A methionine on a loop stands out in an otherwise helical site on chorismate mutase, where aliphatic side chains lie among acidic and other polar ones. The binder is an antibody Fv. None of its versions was made or assayed; structures and binding effects alike are computed.

Target sequence: MESQLLYLSDLNFNLEVWKRELKFQESEMDYFEEKLEHVAIRNMGSDIMRQLESFQNKIIREREVMGHLRHRIRMKKREIAQAKYNNNSEVKFHEKQVLLKDEMKIFVKMHYDLKEDMMDFFLKYL

Starting Fv: VH: QVQLVQSGAEVKKPGASVKVSCKAFGYTFTESALHWVRQAPGQGLEWVGWINAYNGNTNYAQKFQGRVTMTRDTSISTAYMELSRLRSDDTAVYYCARGHRIYWAIGIWGQGTMVTVSS VL: DIQMTQSPSSVSASVGDRVTIACRASESKNIIVNWYQQRPGKAPQLLIYATSRLESGVPSRFSGSGSGTDFTLTINSLQPEDFATYYCQQSRNGITTFGGGTKLEIK

In silico complex, binder last:
Amino acid sequence: MESQLLYLSDLNFNLEVWKRELKFQESEMDYFEEKLEHVAIRNMGSDIMRQLESFQNKIIREREVMGHLRHRIRMKKREIAQAKYNNNSEVKFHEKQVLLKDEMKIFVKMHYDLKEDMMDFFLKYL
Amino acid sequence: QVQLVQSGAEVKKPGASVKVSCKAFGYTFTESALHWVRQAPGQGLEWVGWINAYNGNTNYAQKFQGRVTMTRDTSISTAYMELSRLRSDDTAVYYCARGHRIYWAIGIWGQGTMVTVSS
Amino acid sequence: DIQMTQSPSSVSASVGDRVTIACRASESKNIIVNWYQQRPGKAPQLLIYATSRLESGVPSRFSGSGSGTDFTLTINSLQPEDFATYYCQQSRNGITTFGGGTKLEIK
């Protein structure tokens, strides 16, 4: 009985960690958007403008994925809270959360790769 | 508070030139682009061009290439648009507007300057 | 240059209605759309930038979406103050273009 409640608390802890990771990554995207504008102010070349536009589109797509992941984290936290109230089995929640864990890993890598590309771009043109 | 204040209405004859001014308040003038957009009576918005307030570089819509000159004076935070060889279809309200910091959006707009070209 | 085709050119609707305005780009690669509201006799105002992000102070009944060549502005639960003309806009390679506008009239 207590191991079931501790196990659900461990699942909820992971969701909270992922929520905080997404918030940090959102703030990084906000910062990079500001830096993209600074590059645009200093540069007028058509190739530089095309690269800026490509990065802006990638940030838009990342924010869409991030919004989806935040929603799913929110829904999972509600499901766990209901399970604790109703004393339901935690095995089912663990299996479903593996899928969300995999999606989080993919997103974190996608974000890191974009960040690295943008940092290289800033070194050239800031 | 951010504000763009434009010069007053102008009446011109065909073949003349007009120069509209746009003075910026409440932000660092050199950190933004300034757009010029016109609107003929009863018509939609038509982009004329923009100027980089930091370095003075410009982009003009192809339709206005060769007839428009955009400049700025950073010491008084003022941008200018000069349109030459005026014709009656240049009659419009001319807006200056501050570029938004990202995504090429256009943020704060001036009040507009009516330019009327008539014989 | 990218052409922005906006439809409908005008729409009549009642207070409380849901209204959708469309904007189509002539090319699909890396298009980002911004939306403006212009009330009669006033300068335009930015509503939505980066396709879907609300400008500060814009009510949540406004939303934007789209990708590729197709973009929409949606007004949920139309209010009397939404009576205006709406424009889409994009920029590419330092060149900006607007859609032709959609005039929203109250029945």
């Amino acid at each position: 009985m207590e191991s079931q409640l501790l196990y659900l608390s461990d699942l909820n802890f992971n969701l909270e960690v992922w929520k905080r990771e997404l918030k940090f990554q959102e703030s990084e995207m906000d910062y990079f958007e500001e830096k993209l504008e600074h590059v645009a102010i200093r540069n007028m070349g058509s190739d530089i403008m095309r690269q800026l536009e490509s990065f802006q589109n990638k940030i838009i797509r990342e924010r869409e994925v991030m919004g989806h992941l935040r929603h799913r984290i929110r829904m999972k936290k509600r499901e766990i809270a209901q399970a604790k109230y109703n004393n339901n089995s935690e095995v089912k929640f663990h299996e479903k959360q593996v899928l969300l864990k995999d999606e989080m890993k993919i997103f974190v890598k996608m974000h890191y790769d974009l960040k690295e590309d943008m940092m290289d771009f800033f070194l050239k043109y800031l | 508070q951010v504000q763009l204040v434009q010069s007053g209405a102008e009446v011109k004859k065909p073949g003349a030139s007009v120069k509209v001014s746009c003075k910026a308040f409440g932000y660092t003038f050199t950190e933004s682009a300034l757009h010029w957009v016109r609107q003929a009576p009863g018509q939609g918005l038509e982009w004329v061009g923009w100027i980089n307030a930091y370095n003075g570089n410009t982009n003009y819509a192809q339709k206005f290439q060769g007839r428009v000159t955009m400049t700025r004076d950073t010491s008084i935070s003022t941008a200018y648009m000069e349109l030459s060889r005026l014709r009656s279809d240049d009659t419009a309200v001319y807006y200056c507007a501050r570029g938004h910091r990202i995504y090429w959006a256009i943020g704060i707009w001036g009040q507009g300057t009516m330019v009327t070209v008539s014989s | 240059d990218i052409q922005m085709t906006q439809s409908p050119s005008s729409v009549s609707a009642s207070v409380g209605d849901r209204v959708t305005i469309a904007c189509r780009a002539s090319e699909s690669k890396n298009i980002i759309v911004n939306w403006y509201q212009q009330r009669p006799g006033k300068a335009p105002q930015l509503l939505i930038y980066a396709t879907s992000r609300l400008e500060s102070g814009v009510p949540s009944r406004f939303s934007g979406s789209g990708s590729g060549t197709d973009f929409t502005l949606t007004i949920n639960s139309l209010q009397p103050e939404d009576f205006a003309t709406y424009y889409c806009q994009q920029s590419r390679n330092g060149i900006t273009t607007f859609g032709g506008g959609t005039k929203l009239e109250i029945k």

Binder residues are marked HC (heavy chain) or LC (light chain), and unmarked residues belong to the target. Numbering runs sequentially along each chain. Each mutant is compared with its parent, the best design so far.

In the HC Tyr103Gln, LC Asn93Ser mutant, predicted recognition of the target is poorer. The parent's HC Tyr103, in CDR-H3, hydrogen-bonds to Glu33 and lies against Gln56 and Ile60, while the backbone of LC Asn93, in CDR-L3, bonds to Glu53. The mutant cannot be placed reliably, so loss of the ring is only a plausible cause.

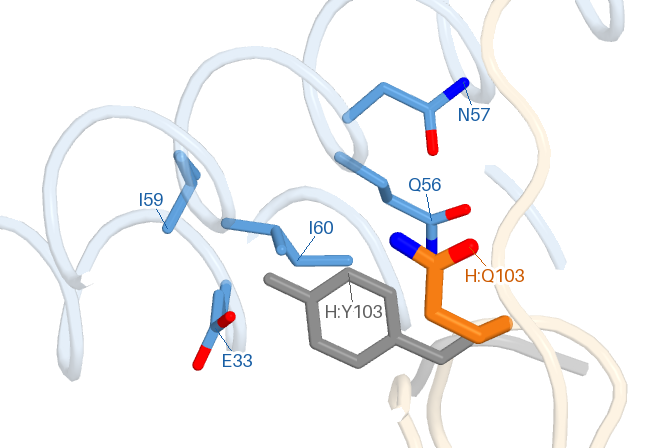
HC Tyr103Gln beside Glu33, Gln56 and Ile60, with the old side chain gray, the new one orange and target residues blue. Throughout, dashed lines are the polar contacts of just the one model drawn; the text follows the consensus of the predictions, so the two can differ.

HC Arg101Ser, LC Lys29Gly and LC Thr51Asn together greatly strengthen predicted binding and are carried forward. In CDR-H3, a salt bridge to Glu37 gives way to a backbone hydrogen bond, and neighboring HC Ile102 gains contact with Leu36 and Leu52 and a backbone bond to Gln56. The small serine may let the loop settle closer. The LC edits show little direct role: position 29 makes no lasting contact, and position 51 only grazes Ile60.

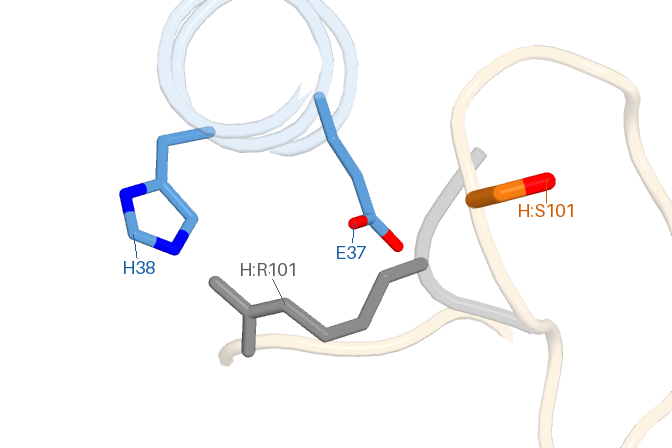
HC Arg101Ser beside Glu37 and His38.

The computed verdict on HC Tyr54Glu with HC Tyr103Arg is greatly reduced binding. The edits remove aromatic rings from Arg42, which CDR-H2 meets, and from the Glu33, Gln56 and Ile60 patch. Both new charges look complementary, yet no dependable pose emerges, suggesting that charge cannot replace ring packing.

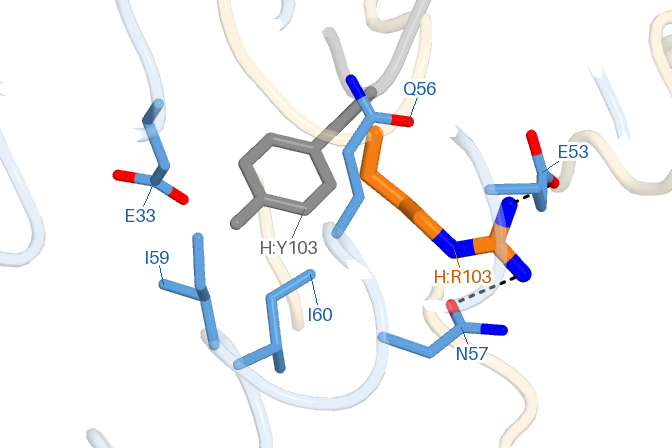
HC Tyr103Arg beside Glu33, Gln56 and Ile60.

Between the parent and the HC Ser101His, HC Tyr103Met mutant, the better predicted binder is the parent, by far. Methionine still covers Gln56 and Ile60 but has no hydroxyl for Glu33. Histidine leans on Glu37 without the backbone bond, and HC Ile102 loses its packing against Leu36 and Glu37. Either edit could be responsible.

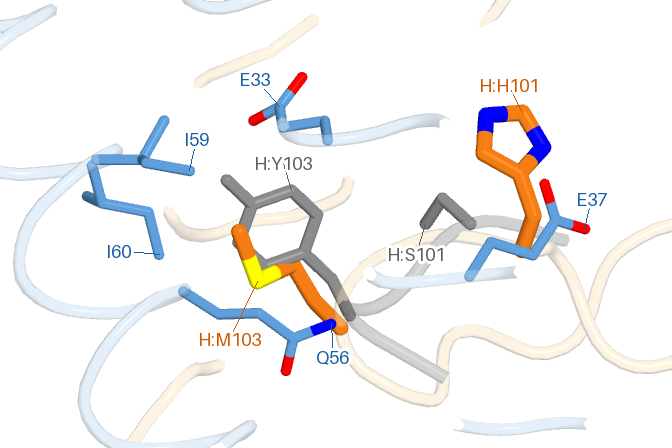
HC Tyr103Met and HC Ser101His with Glu33, Glu37, Gln56 and Ile60.

With HC Asn52Trp and LC Ile32Leu, modelled binding suffers. Tryptophan spreads over Ala40, Ile41 and Met44 but gives up the asparagine's hydrogen bond to the Ile41 backbone. Leucine, in CDR-L1, adds Asn57 to its contacts with Gln56 and Ile60. HC Ser101 also loses its bond to Glu37, so the extra packing apparently fails to repay the lost hydrogen bonds.

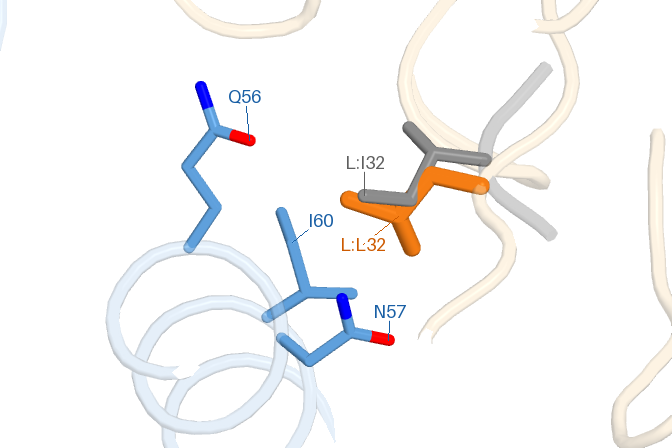
LC Ile32Leu beside Gln56, Asn57 and Ile60.

The model says that HC Trp50Pro, HC Tyr54Val and HC Tyr103His greatly weaken the interface. Large rings that met Met44, Arg42 and the Glu33 patch, respectively, all shrink at once. Lost packing is a likely cost, although the mutant has no trustworthy pose to confirm it.

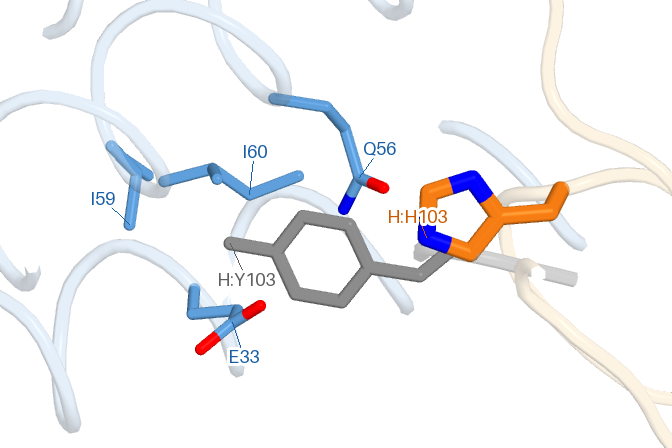
HC Tyr103His beside Glu33, Gln56 and Ile60.

In the HC Ala33Ile, HC Tyr54Pro mutant, predicted recognition is better, and it becomes the parent. Where alanine in CDR-H1 scarcely reached Ile41, isoleucine rests against both Ile41 and Met44. Proline trades the tyrosine's Arg42 contact for Ile41. Fuller cover of this nonpolar patch probably helps, even as HC Ile102 loses its Leu52 contact and Gln56 bond.

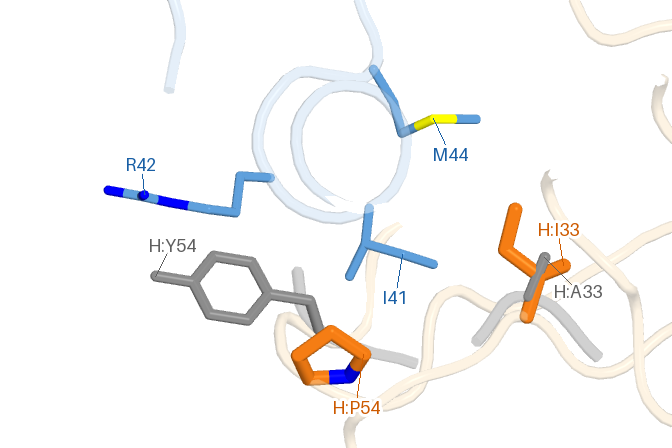
HC Ala33Ile and HC Tyr54Pro with Ile41, Arg42 and Met44.

HC Ser101Asn and LC Ser91Asp together sharply weaken predicted binding. Both serines only brush the target, the first around Glu37 and the second at Glu53. No reliable pose results; asparagine might crowd CDR-H3, and aspartate might repel Glu53.

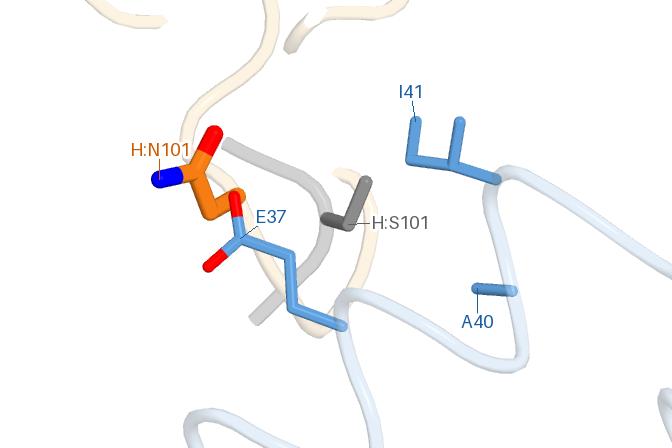
HC Ser101Asn, laid onto the parent's pose, near Glu37, Ala40 and Ile41.

The computed verdict on HC Asn52Phe with HC Trp104Ile is much reduced binding. Phenylalanine touches Ile41, but its ring cannot replace the hydrogen bond to that residue's backbone. In CDR-H3, the tryptophan lay against Met44 and Met49, whereas isoleucine finds no lasting contact, presumably for lack of reach.

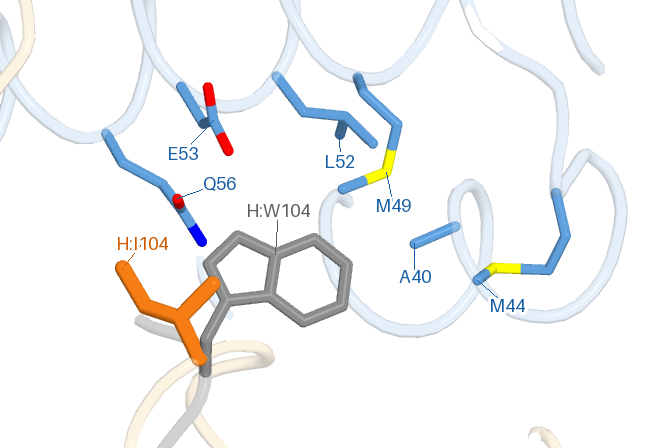
HC Trp104Ile near Met44, Met49 and Leu52.

Between the parent and the LC Ile32Val, LC Asn93Ser mutant, neither is clearly the better predicted binder, so the parent stays. Valine keeps Ile60 but releases Gln56 and Asn57, perhaps offset by new contacts from LC Asn30 to Glu53 and Asn57. Serine preserves the bond to Glu53, which is made through the binder's backbone.

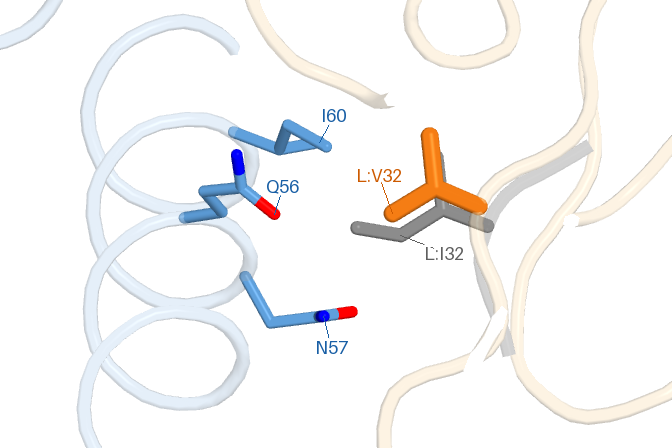
LC Ile32Val beside Gln56, Asn57 and Ile60.

With HC Ser32Ile, HC Ile102Tyr and LC Arg53Asp, modelled binding suffers severely. The serine hardly reached Ile41, but HC Ile102 fitted against Glu33 and Glu37, and LC Arg53, in CDR-L2, formed a salt bridge with Glu33. Tyrosine may be too bulky, and aspartate would face an acid. Without a credible pose, both explanations remain conjecture.

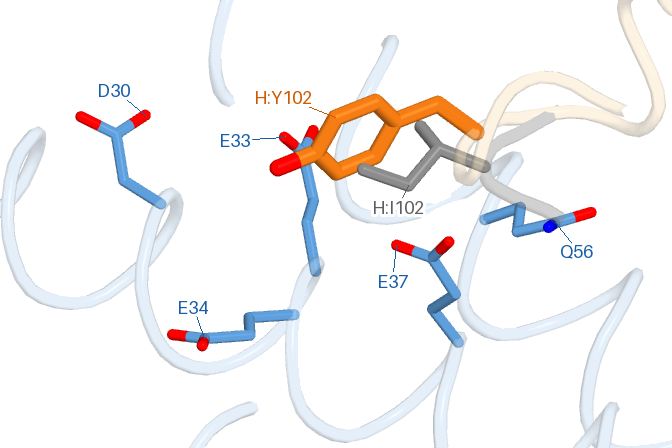
HC Ile102Tyr, laid onto the parent's pose, near Glu33, Glu37 and Gln56.

The model says that HC Pro54Tyr and LC Asn93Phe strengthen the interface, and both are kept. Phenylalanine retains the backbone bond to Glu53 and adds packing against that residue. The restored tyrosine returns to Arg42, HC Ile102 regains Leu52 and its Gln56 bond, and LC Arg53 adds a salt bridge to Asp30. The gain cannot be assigned to either edit alone.

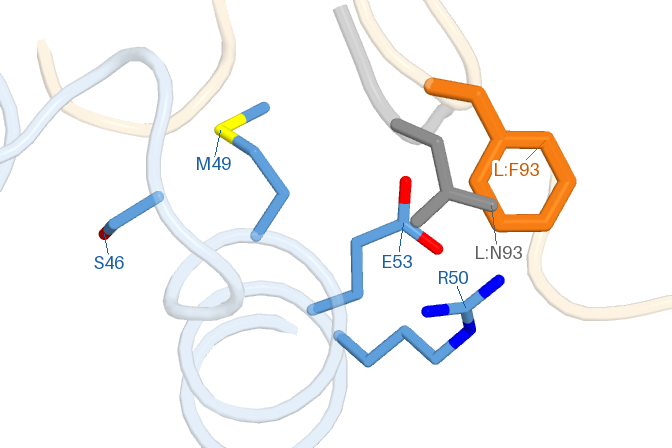
LC Asn93Phe near Met49, Arg50 and Glu53.

In the HC Trp104His, LC Ile32Tyr mutant, predicted recognition is poorer. The smaller, more polar histidine loses the tryptophan's hold on Met44, Met49 and Leu52. Tyrosine adds a hydrogen bond to Gln56, but HC Ile102 loses its own. Uncovering the nonpolar patch again seems costly.

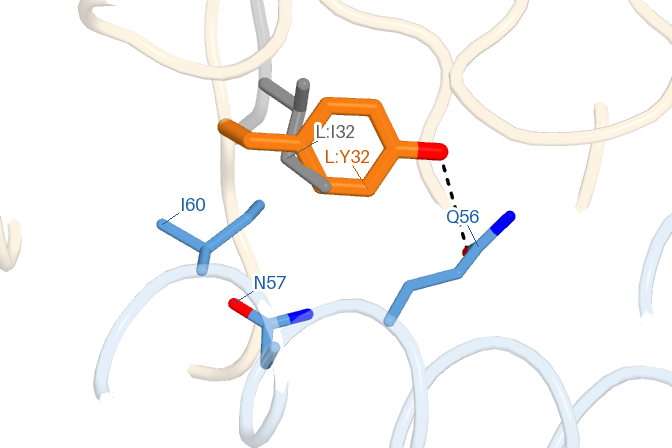
LC Ile32Tyr beside Gln56, Asn57 and Ile60.

HC Asn52Lys, HC Ser101Lys and LC Ile32Tyr together greatly weaken predicted binding. HC Lys52 bonds to the backbone of Ala40 and Asn43 instead of Ile41, and the tyrosine again bonds to Gln56. HC Lys101, despite its charge, merely skims Glu37 and lacks the serine's backbone bond. That loss, with HC Trp104 leaving Met44, may outweigh the new polar contacts.

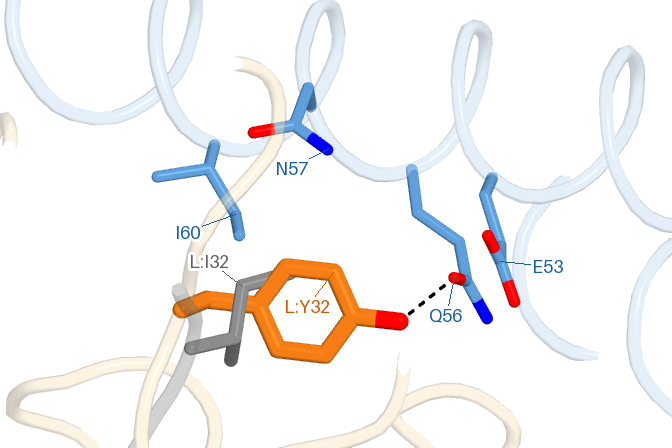
LC Ile32Tyr with Glu53, Gln56, Asn57 and Ile60.

The computed verdict on HC Glu31Arg with HC Ser101Asp is reduced binding. HC position 31 stays at the fringe, near His38 and Ile41, with either charge. Aspartate seems the likelier cause, since it forfeits the backbone bond to Glu37 and sets one carboxylate near another.

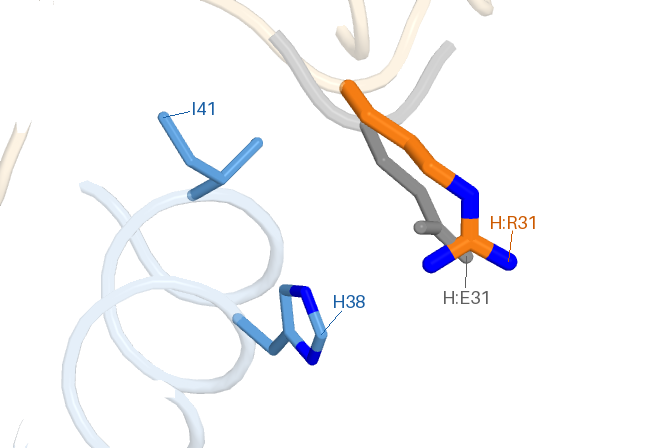
HC Glu31Arg near His38 and Ile41.

The best design of the series carries HC Ala33Ile, HC Arg101Ser, LC Lys29Gly, LC Thr51Asn and LC Asn93Phe. It is predicted to bind far better than the starting Fv, with moderate confidence in the modelled interface.

Its sequence: VH: QVQLVQSGAEVKKPGASVKVSCKAFGYTFTESILHWVRQAPGQGLEWVGWINAYNGNTNYAQKFQGRVTMTRDTSISTAYMELSRLRSDDTAVYYCARGHSIYWAIGIWGQGTMVTVSS VL: DIQMTQSPSSVSASVGDRVTIACRASESGNIIVNWYQQRPGKAPQLLIYANSRLESGVPSRFSGSGSGTDFTLTINSLQPEDFATYYCQQSRFGITTFGGGTKLEIK

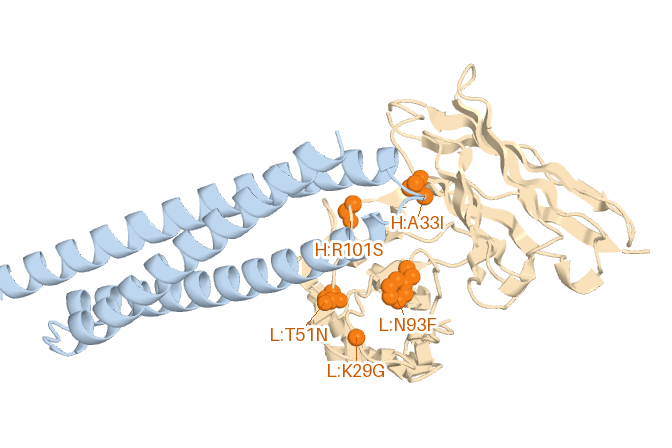
The whole final complex, with the target pale blue, the binder pale orange and side chains that differ from the start as orange spheres.

Because every mutant combines edits, the preferences of single positions are inferred. The predictions favor an interface centered on CDR-H3: a small serine at HC 101 whose backbone bonds to Glu37, an aliphatic HC Ile102 reaching Leu36 and Leu52, HC Tyr103 offering a hydroxyl to Glu33 and a ring to Gln56 and Ile60, and a broad HC Trp104 over Met44, Met49 and Leu52.

Around this center, they favor nonpolar cover of the Ile41 and Met44 patch by HC Ile33 and HC Trp50, an amide at HC 52 for the Ile41 backbone, and a positive LC Arg53 facing Asp30 and Glu33. Glu53 takes a salt bridge from LC Arg92 and packing from LC Phe93, while a compact branched residue at LC 32 suits Ile60. They disfavor larger residues at HC 101 whatever their charge, replacement of the CDR-H3 aromatics, bulk at HC 52, and new acids beside the target's glutamates.